# Substitutions in a minibinder against ribosomal RNA large subunit methyltransferase H

The starting design was a 65-residue minibinder that lay with two helices against ribosomal RNA large subunit methyltransferase H from Bacteroidota.

Target sequence, possibly a single domain: MKLRLLAIGKTSGKHYPALMDDYIARISRYNAFEYREMQVATGTKTPEAVQMEKEGQAILKHMAPQERMVLLDAGGASLDSVSFSNYVETLRETGTRQVCFVIGGPYGFSPAVRAAAAESISLSPMTFTHQMVRLIFLEQLYRAFTIINNEPYHHS

Starting design: GEEEEEEERDERYLAEYARLHQPLFRAIRRFQSALSRGASEAEQERRRQELRNAVDAVKALEASQ

Modelled complex:
């Protein structure tokens, strides 16, 4: 199984790339994993709906054939660490070849993206900064793999 | 020199940044658990406030850059 995280927009914050790289390396020891950022340029006066739609088309164009798209969205299924580990294990057990988790832009996902997604999951009902969401997801995914493999990761 | 001093300062900030995210990750898990268990509104609010505080601590460090 190949896993990807696709994030819309540039990671801000001087230290977030280094922190994210650490978790990406840890995840990569368990499973093939790729992180990618996609910038979708729009003008500052672009209506929210137009920006959302342009981002959506870029997301859909980026998906590999038969790739399972999973949205990270506040309205998605709320999973604790154990439930998320079971979800990831189920993807592997059912023979899913490619999975892309997607963090959307500031206005959320277009209807076309929502219609194409296999499911949505929620990291938390609270709003985080864009860079925080990326790091939080990477840590949660790493934690999920430690649970799946019965490895200690308990300083948190 | 100046490059080595800047590199050492960056390493100290990165370490502090990483350290502040550990309470954040824990606060997220505690809030997720409270929601999953259907904990009381009072407990949910306490966990939400803890999470808010952890987020603010990270933002405060970020702003000091």
């Amino acid at each position: 199984m190949k896993l990807r995280l696709l994030a819309i927009g540039k990671t801000s914050g001087k230290h977030y790339p280094a922190l994210m790289d650490d978790y990406i390396a840890r995840i990569s020891r368990y499973n093939a994993f790729e992180y990618r950022e996609m910038q979708v340029a729009t003008g500052t006066k672009t209506p929210e709906a137009v920006q959302m739609e342009k981002e959506g088309q870029a997301i859909l164009k980026h998906m590999a054939p038969q790739e399972r798209m999973v949205l990270l969205d506040a309205g998605g299924a709320s999973l604790d660490s154990v439930s998320f580990s079971n979800y990831v294990e189920t993807l592997r057990e059912t023979g899913t070849r490619q999975v892309c988790f997607v963090i959307g832009g500031p206005y959320g996902f277009s209807p076309a993206v929502r219609a194409a997604a296999a499911e949505s999951i929620s990291l938390s009902p609270m709003t985080f900064t864009h860079q925080m969401v990326r790091l939080i997801f990477l840590e949660q995914l790493y934690r999920a793999f430690t649970i799946i493999n019965n490895e200690p990761y308990h300083h948190s | 020199g100046e490059e080595e001093e800047e590199e050492e300062r960056d390493e100290r900030y990165l370490a502090e940044y990483a350290r502040l995210h550990q309470p954040l990750f824990r606060a997220i898990r505690r809030f997720q658990s409270a929601l999953s268990r259907g904990a009381s509104e009072a407990e949910q609010e306490r966990r939400r406030q803890e999470l808010r505080n952890a987020v603010d601590a990270v933002k405060a460090l970020e702003a000091s850059q």

Binder helix 1 ran from target K14 and H15, across a largely nonpolar helical surface including L19, L135 and I136, to the loops around D80 and P125. Helix 2 covered target M126, F128 and M132. Nothing was measured: all structures were predicted, and each effect came from comparing the computed interfaces. Each variant was built on the best design so far, called the baseline.

## 1. L51→F/V58→M

In binder helix 2, L51 rested against target M126 and F128, and V58 against target M132. There was reason to expect that L51→F/V58→M made binding much weaker, and the starting design remained the baseline. The variant could not be placed reliably on the target. Both replacements were larger, so crowding was one possible cause.

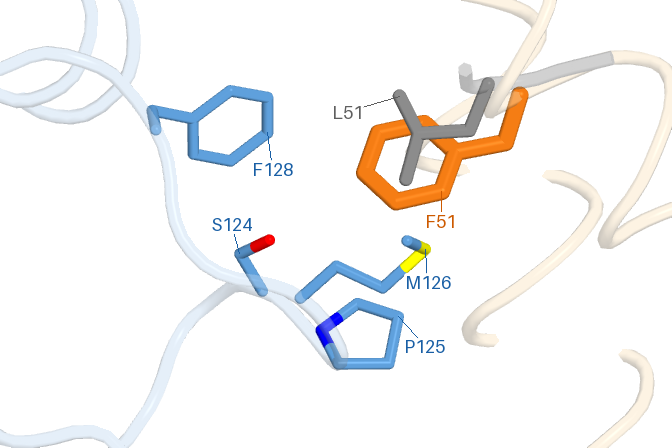
Binder L51→F near target P125, M126 and F128, with the old side chain gray, the new one orange and target residues blue. The close-ups each come from a single predicted structure, whose polar contacts are dashed; only those that persist from model to model count as bonds in the text.

## 2. F25→V/R29→Q

In helix 1, F25 lay among target Y23, L135, I136 and E139, while R29 touched the like-charged target R143. F25→V/R29→Q was predicted to render the binder less potent and was dropped. Q29 still met R143, without the repulsion, but V25 reached only E139. Binder H21 also moved its hydrogen bond from target Y16 to Y23. Losing the ring's nonpolar contacts probably outweighed any electrostatic relief.

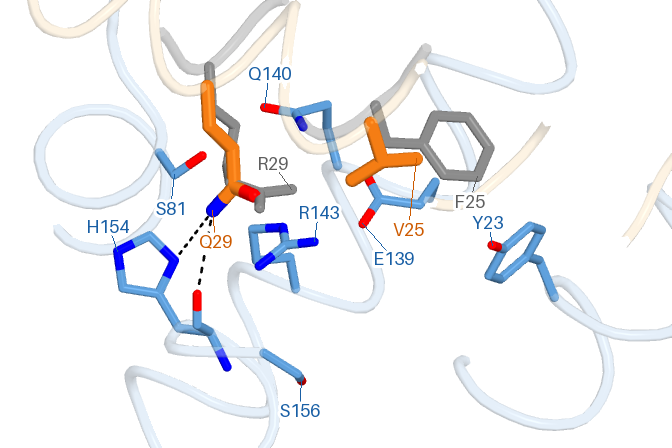
Binder F25→V/R29→Q near target Y23, E139 and R143.

## 3. E6→D/R48→L

Binder E6, early in helix 1, had no lasting contact with the target, and R48 in helix 2 leaned on target M126. What E6→D/R48→L produced was weaker predicted binding, so the baseline stood. D6 stayed clear of the target, L48 still met M126, and binder V55 now touched M126 too. These contacts did not explain the decline.

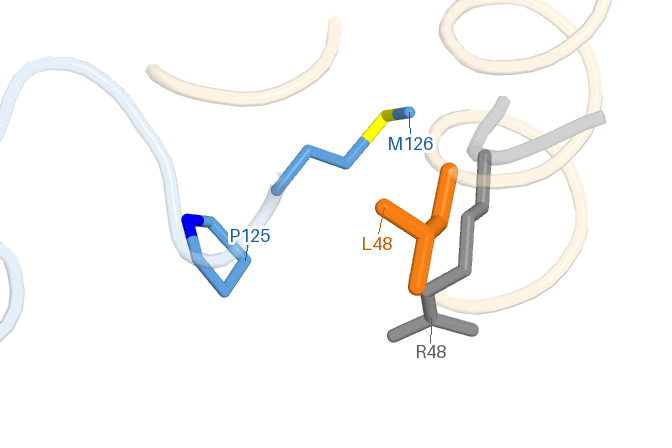
Binder R48→L beside target P125 and M126.

## 4. Q22→V/F25→V

Binder Q22 only grazed target Y23, one of the residues surrounding binder F25. In simulations, Q22→V/F25→V was predicted to bind less favorably than the baseline and was set aside. V22 brushed target H155, and V25 again kept only target E139. Binder H21 also left target Y16, and binder L51 left target F128. The repeated pattern suggested that valine was too short for position 25, although neither variant tested it alone.

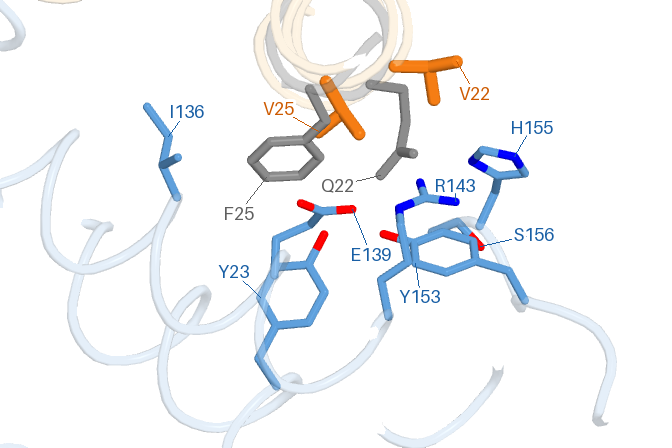
Binder Q22→V/F25→V near target Y23, I136, E139 and H155.

## 5. R26→P/R52→L

Binder R26, within helix 1, made no persistent target contact, while R52 in helix 2 lay against target M126. There was reason to expect weaker binding from R26→P/R52→L, and it was not kept. P26 remained out of contact and L52 retained M126. Binder R29 gained a salt bridge to target E139, but binder Y17 and K59 lost target L19 and M132, respectively. Proline lacks the backbone NH that a helix needs and may have distorted helix 1.

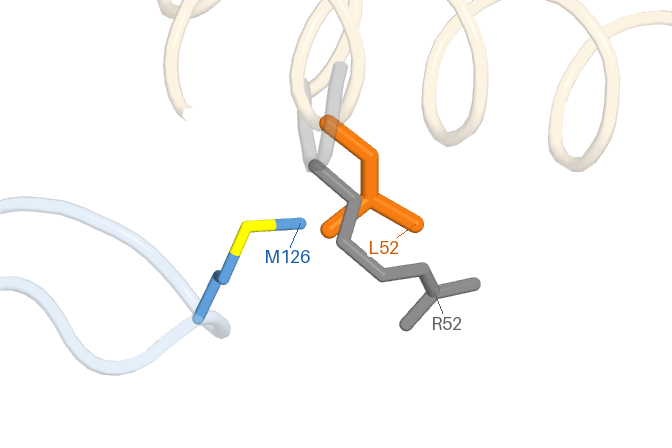
Binder R52→L beside target M126.

## 6. F25→L/S36→N

Binder F25 filled the site beside target L135 and I136, and S36, late in helix 1, skimmed target D80. F25→L/S36→N was predicted to make the binder far less potent, leaving the baseline unchanged. No dependable bound arrangement emerged. Leucine is nonpolar but lacks the ring's reach and flat face, which may have mattered, though a cost from N36 could not be excluded.

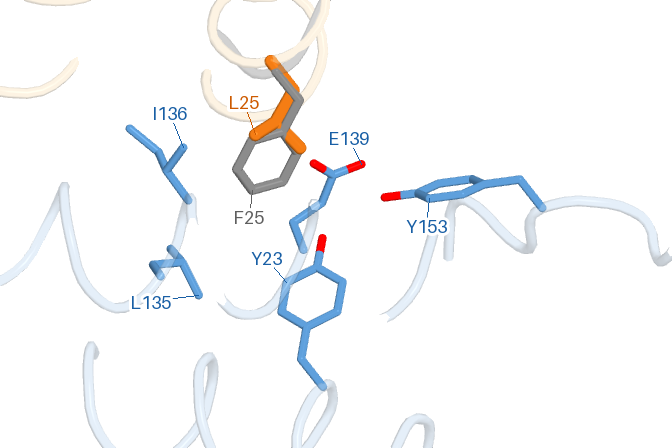
Binder F25→L near target Y23, L135, I136 and E139.

## 7. E6→D/L14→T

Binder E6 stood away from the interface, whereas L14 in helix 1 touched target H15, A18 and L19. The computed result of E6→D/L14→T was essentially unaltered binding, and the baseline was retained. D6 made no regular contact, and T14 only brushed the three target residues. Position 14 therefore seemed to contribute little. The tolerance of D6 here also hinted that R48→L had been the costlier part of variant 3.

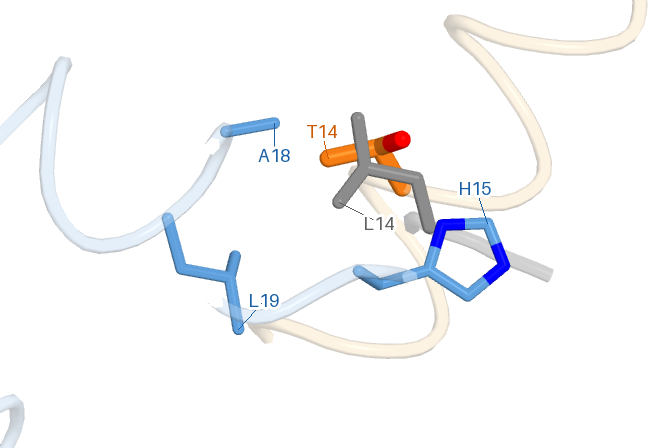
Binder L14→T beside target H15, A18 and L19.

## 8. F25→A/E62→R

Binder F25 sat in its site at target Y23, L135, I136 and E139, and E62, late in helix 2, touched target Y16. In simulations, F25→A/E62→R was predicted to bind far less favorably and was discarded. The model found no trustworthy placement for it. Alanine would leave most of the ring's space empty, a plausible cause, but the simultaneous charge reversal at 62 could also have contributed.

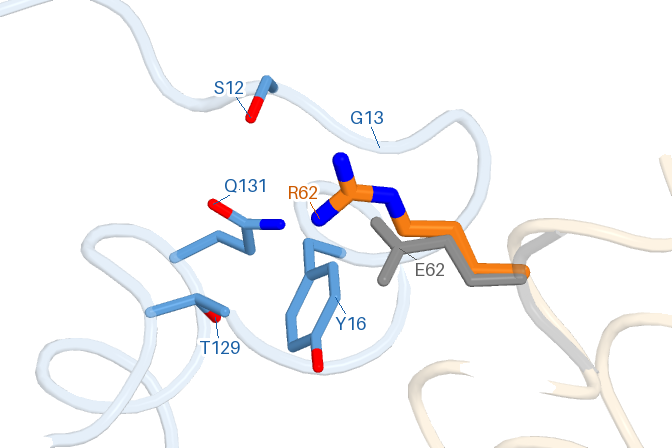
Binder E62→R near target Y16, T129 and Q131, with the variant laid onto the earlier design's pose.

## 9. R29→E/Q32→R

Binder R29 faced target R143. One turn along, Q32 touched target D80 and hydrogen-bonded to the backbone of target L79 and L123. There was reason to expect that R29→E/Q32→R made binding neither stronger nor weaker, so the baseline stayed.

E29 formed a salt bridge with R143 and hydrogen bonds to target S81 and Q140, but sat near the like-charged target E139. R32 kept L79 and D80, and exchanged its L123 bond for one to Q140. With both charges present on this patch, gains and costs may have cancelled.

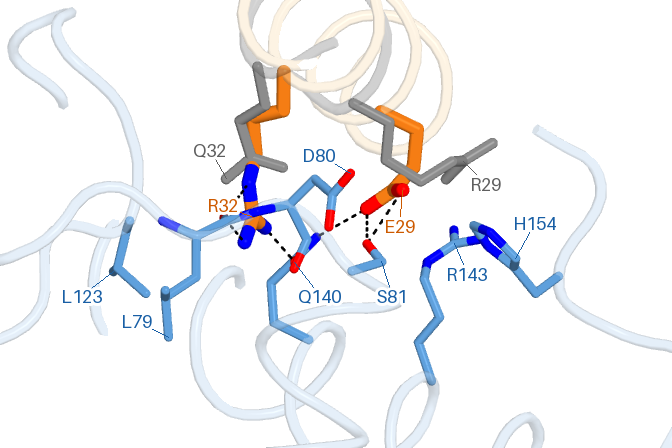
Binder R29→E/Q32→R near target L79, D80, S81, Q140 and R143.

## 10. L51→H/R52→F

Binder L51 and R52 both lay against target M126, and L51 also reached target F128. L51→H/R52→F was predicted to lower potency and was not adopted. Both new residues kept those contacts, and H51 added a hydrogen bond to target S124, so the contacts alone offered no explanation. Together with variant 1, the result suggested that a ring might fit position 51 less well than leucine.

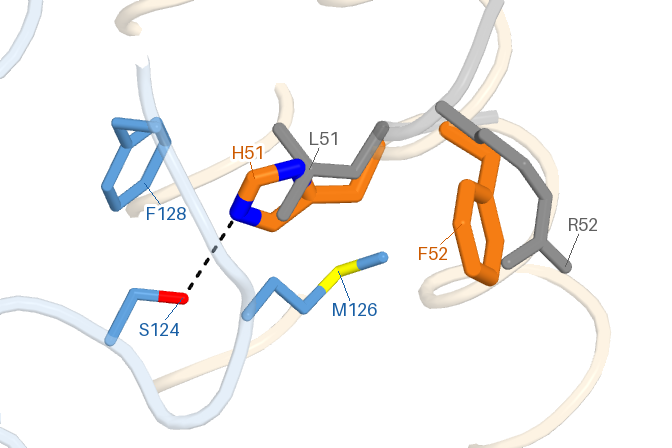
Binder L51→H/R52→F beside target S124, M126 and F128.

## 11. D10→L/Q22→R

In helix 1, D10 formed a salt bridge with target K14, and Q22 made glancing contact with target Y23. What D10→L/Q22→R produced was about the same predicted binding, and the baseline did not change. L10 gave up the bridge and merely brushed target H15, while R22 hydrogen-bonded to the backbone of target S156. Either the two changes offset each other or these peripheral polar contacts were worth little.

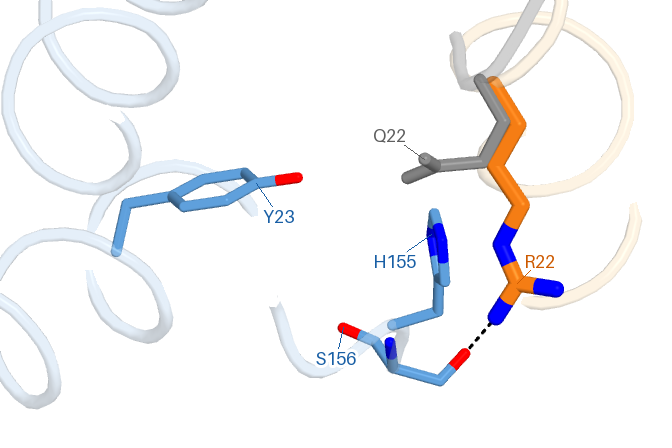
Binder Q22→R near target Y23, H155 and S156.

## 12. Y13→F/A18→K

In helix 1, Y13 rested on target H15, and A18 scarcely reached target L19. In simulations, Y13→F/A18→K was predicted to bind more favorably, and it became the baseline. F13 kept H15 without needing a hydroxyl. K18 lay along L19 and formed a salt bridge with target D22, despite the nearby positive target R26. Lysine's long carbon chain and charged tip plausibly suited this mixed surface, though its share of the gain was not isolated.

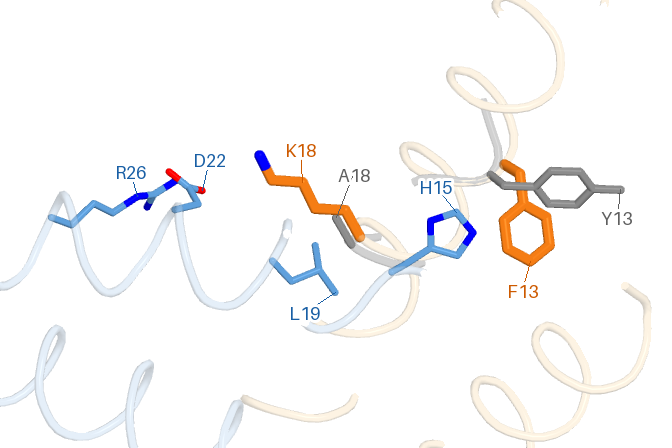
Binder Y13→F/A18→K near target H15, L19, D22 and R26.

## 13. Y17→F/L35→H

Binder Y17 touched target H15, Y16 and L19, and L35, farther along helix 1, touched target P125. There was reason to expect stronger binding from Y17→F/L35→H, and both substitutions were carried forward. F17 kept all three neighbors, while H35 left P125 and only grazed target S78. Binder E62 came against target Y16 as binder H21 lost contact with it. Removing a hydroxyl may have made ring 17 easier to bury, but the contacts gave no clear explanation.

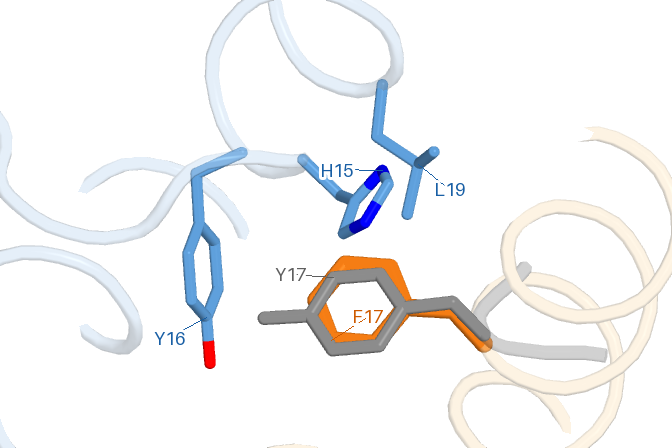
Binder Y17→F beside target H15, Y16 and L19.

## 14. K18→H/Q22→M

Binder K18 now lay against target L19, with Q22 at the fringe of target Y23. K18→H/Q22→M was predicted to render the binder less potent, so variant 13 remained the baseline. H18 still touched L19, and M22 settled against target H155. Histidine is shorter and mostly uncharged, so it may have suited the surface near target D22 less well, although no lost contact confirmed this.

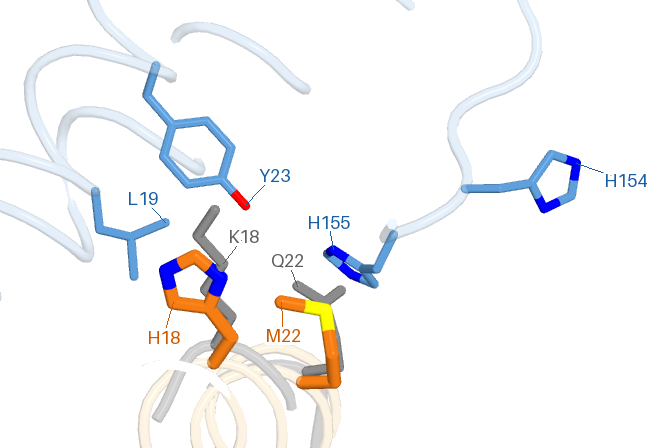
Binder K18→H/Q22→M near target L19, Y23 and H155.

## 15. F17→Y/F25→L

Binder F17 met target H15, Y16 and L19, and F25 met target Y23, L135, I136 and E139. The modelled result of F17→Y/F25→L was weaker binding, and it was dropped. Y17 traded H15 for L135, and L25 retained only E139. Binder K18 and H21 both lost target L19, while binder E6 gained a salt bridge to target K14. Helix 1 appeared to have shifted, as it had with valine at 25.

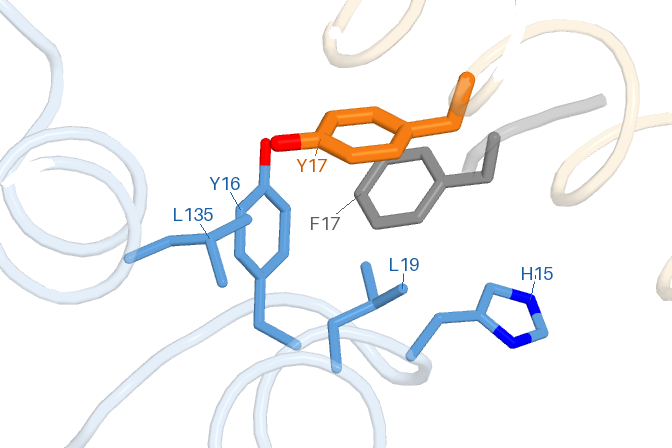
Binder F17→Y near target H15, Y16, L19 and L135.

## 16. F25→K/R52→V

Binder F25 occupied its largely nonpolar site, and R52 rested against target M126. In simulations, F25→K/R52→V was predicted to bind less favorably, and the baseline held. V52 kept M126, but K25 touched only target E139, and binder K18 and H21 again left target L19. Even a charge complementary to E139 seemed unable to replace the ring, though V52 may have shared the cost.

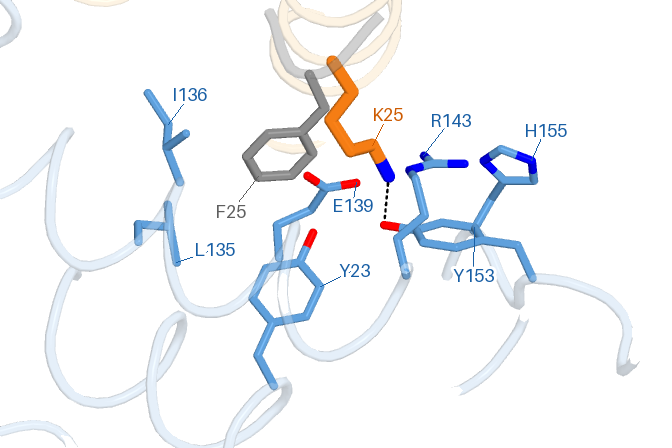
Binder F25→K near target Y23, L135, I136 and E139.

## 17. I28→V/F31→V

In helix 1, I28 touched target F128 and I136, and F31 touched target P125. There was reason to expect that I28→V/F31→V made binding stronger, and it became the baseline. Both valines kept the same partners. Smaller side chains may have let the helix sit more comfortably against the target loop, but the contacts showed neither the reason nor which substitution mattered.

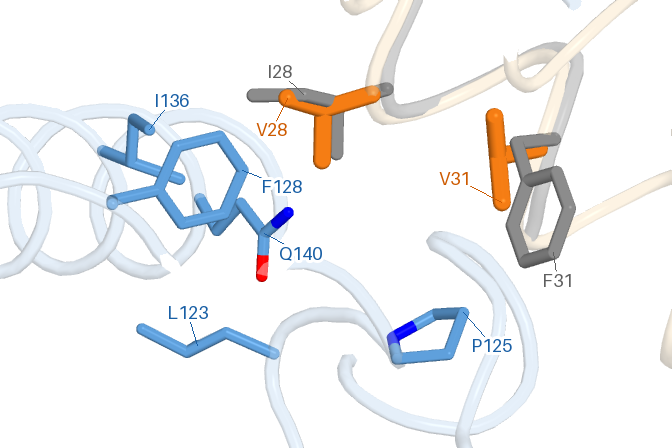
Binder I28→V/F31→V beside target P125, F128 and I136.

## 18. H21→Y/P23→I

In this baseline, binder H21 touched target L19 and L135, while P23, inside helix 1, had no sustained target contact. H21→Y/P23→I was predicted to render the binder more potent, and it was kept. Y21 left L19, retained L135, and both lay against target Y16 and hydrogen-bonded to it. I23 stayed off the interface. The longer ring may have bridged Y16 and L135 better, and removing proline may have steadied the helix.

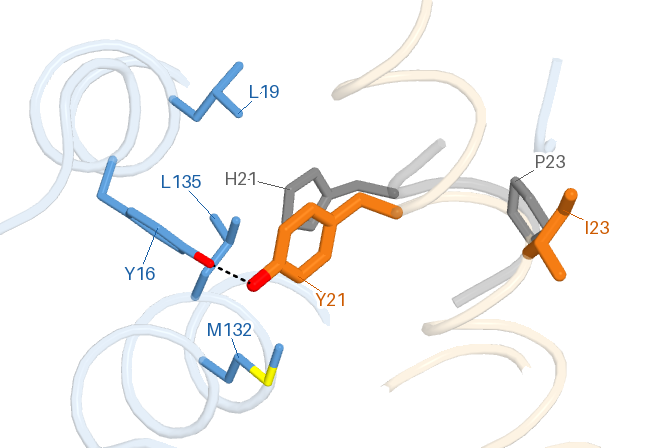
Binder H21→Y/P23→I with target Y16, L19, M132 and L135.

## The final design

Variant 18 was the best overall, with a confidently modelled interface and far stronger predicted binding than the start. It carried Y13→F/Y17→F/A18→K/H21→Y/P23→I/I28→V/F31→V/L35→H, all in helix 1.

Final design: GEEEEEEERDERFLAEFKRLYQILFRAVRRVQSAHSRGASEAEQERRRQELRNAVDAVKALEASQ

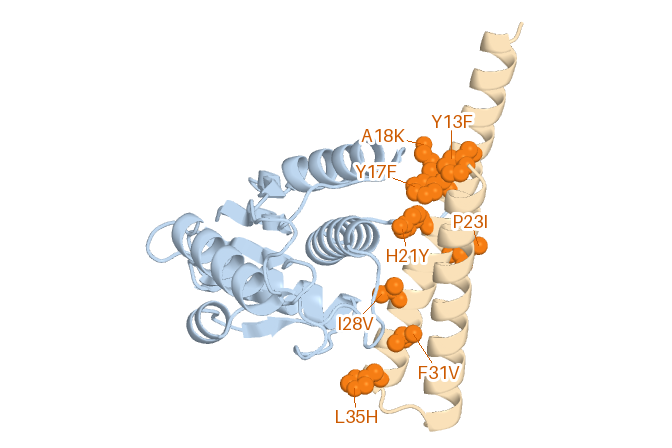
The final complex, with the target pale blue, the binder pale orange and side chains that differ from the start as orange spheres.

## What this target wanted from a binder

The predictions favored a row of aromatic residues on binder helix 1: F13 and F17 at target H15, Y21 at target Y16 and L135, and F25 among target Y23, L135, I136 and E139. Position 25 gave the most consistent signal, since every variant replacing its phenylalanine had weaker predicted binding, albeit always alongside another substitution. Also favored were a long, positive side chain at binder 18, beside target L19, and compact nonpolar ones at 28 and 31, facing target F128, I136 and P125.

On helix 2, the predictions favored keeping binder L51, V55 and V58 over target M126, F128 and M132, flanked by R48, R52 and E62. Polar contacts around target K14, D80 and R143 could be exchanged with little predicted effect.

With the caveat that all substitutions came in pairs, the predictions argued against smaller or charged residues at binder 25, rings at 51, nonpolar replacements for the arginines at 48 and 52, and proline within helix 1.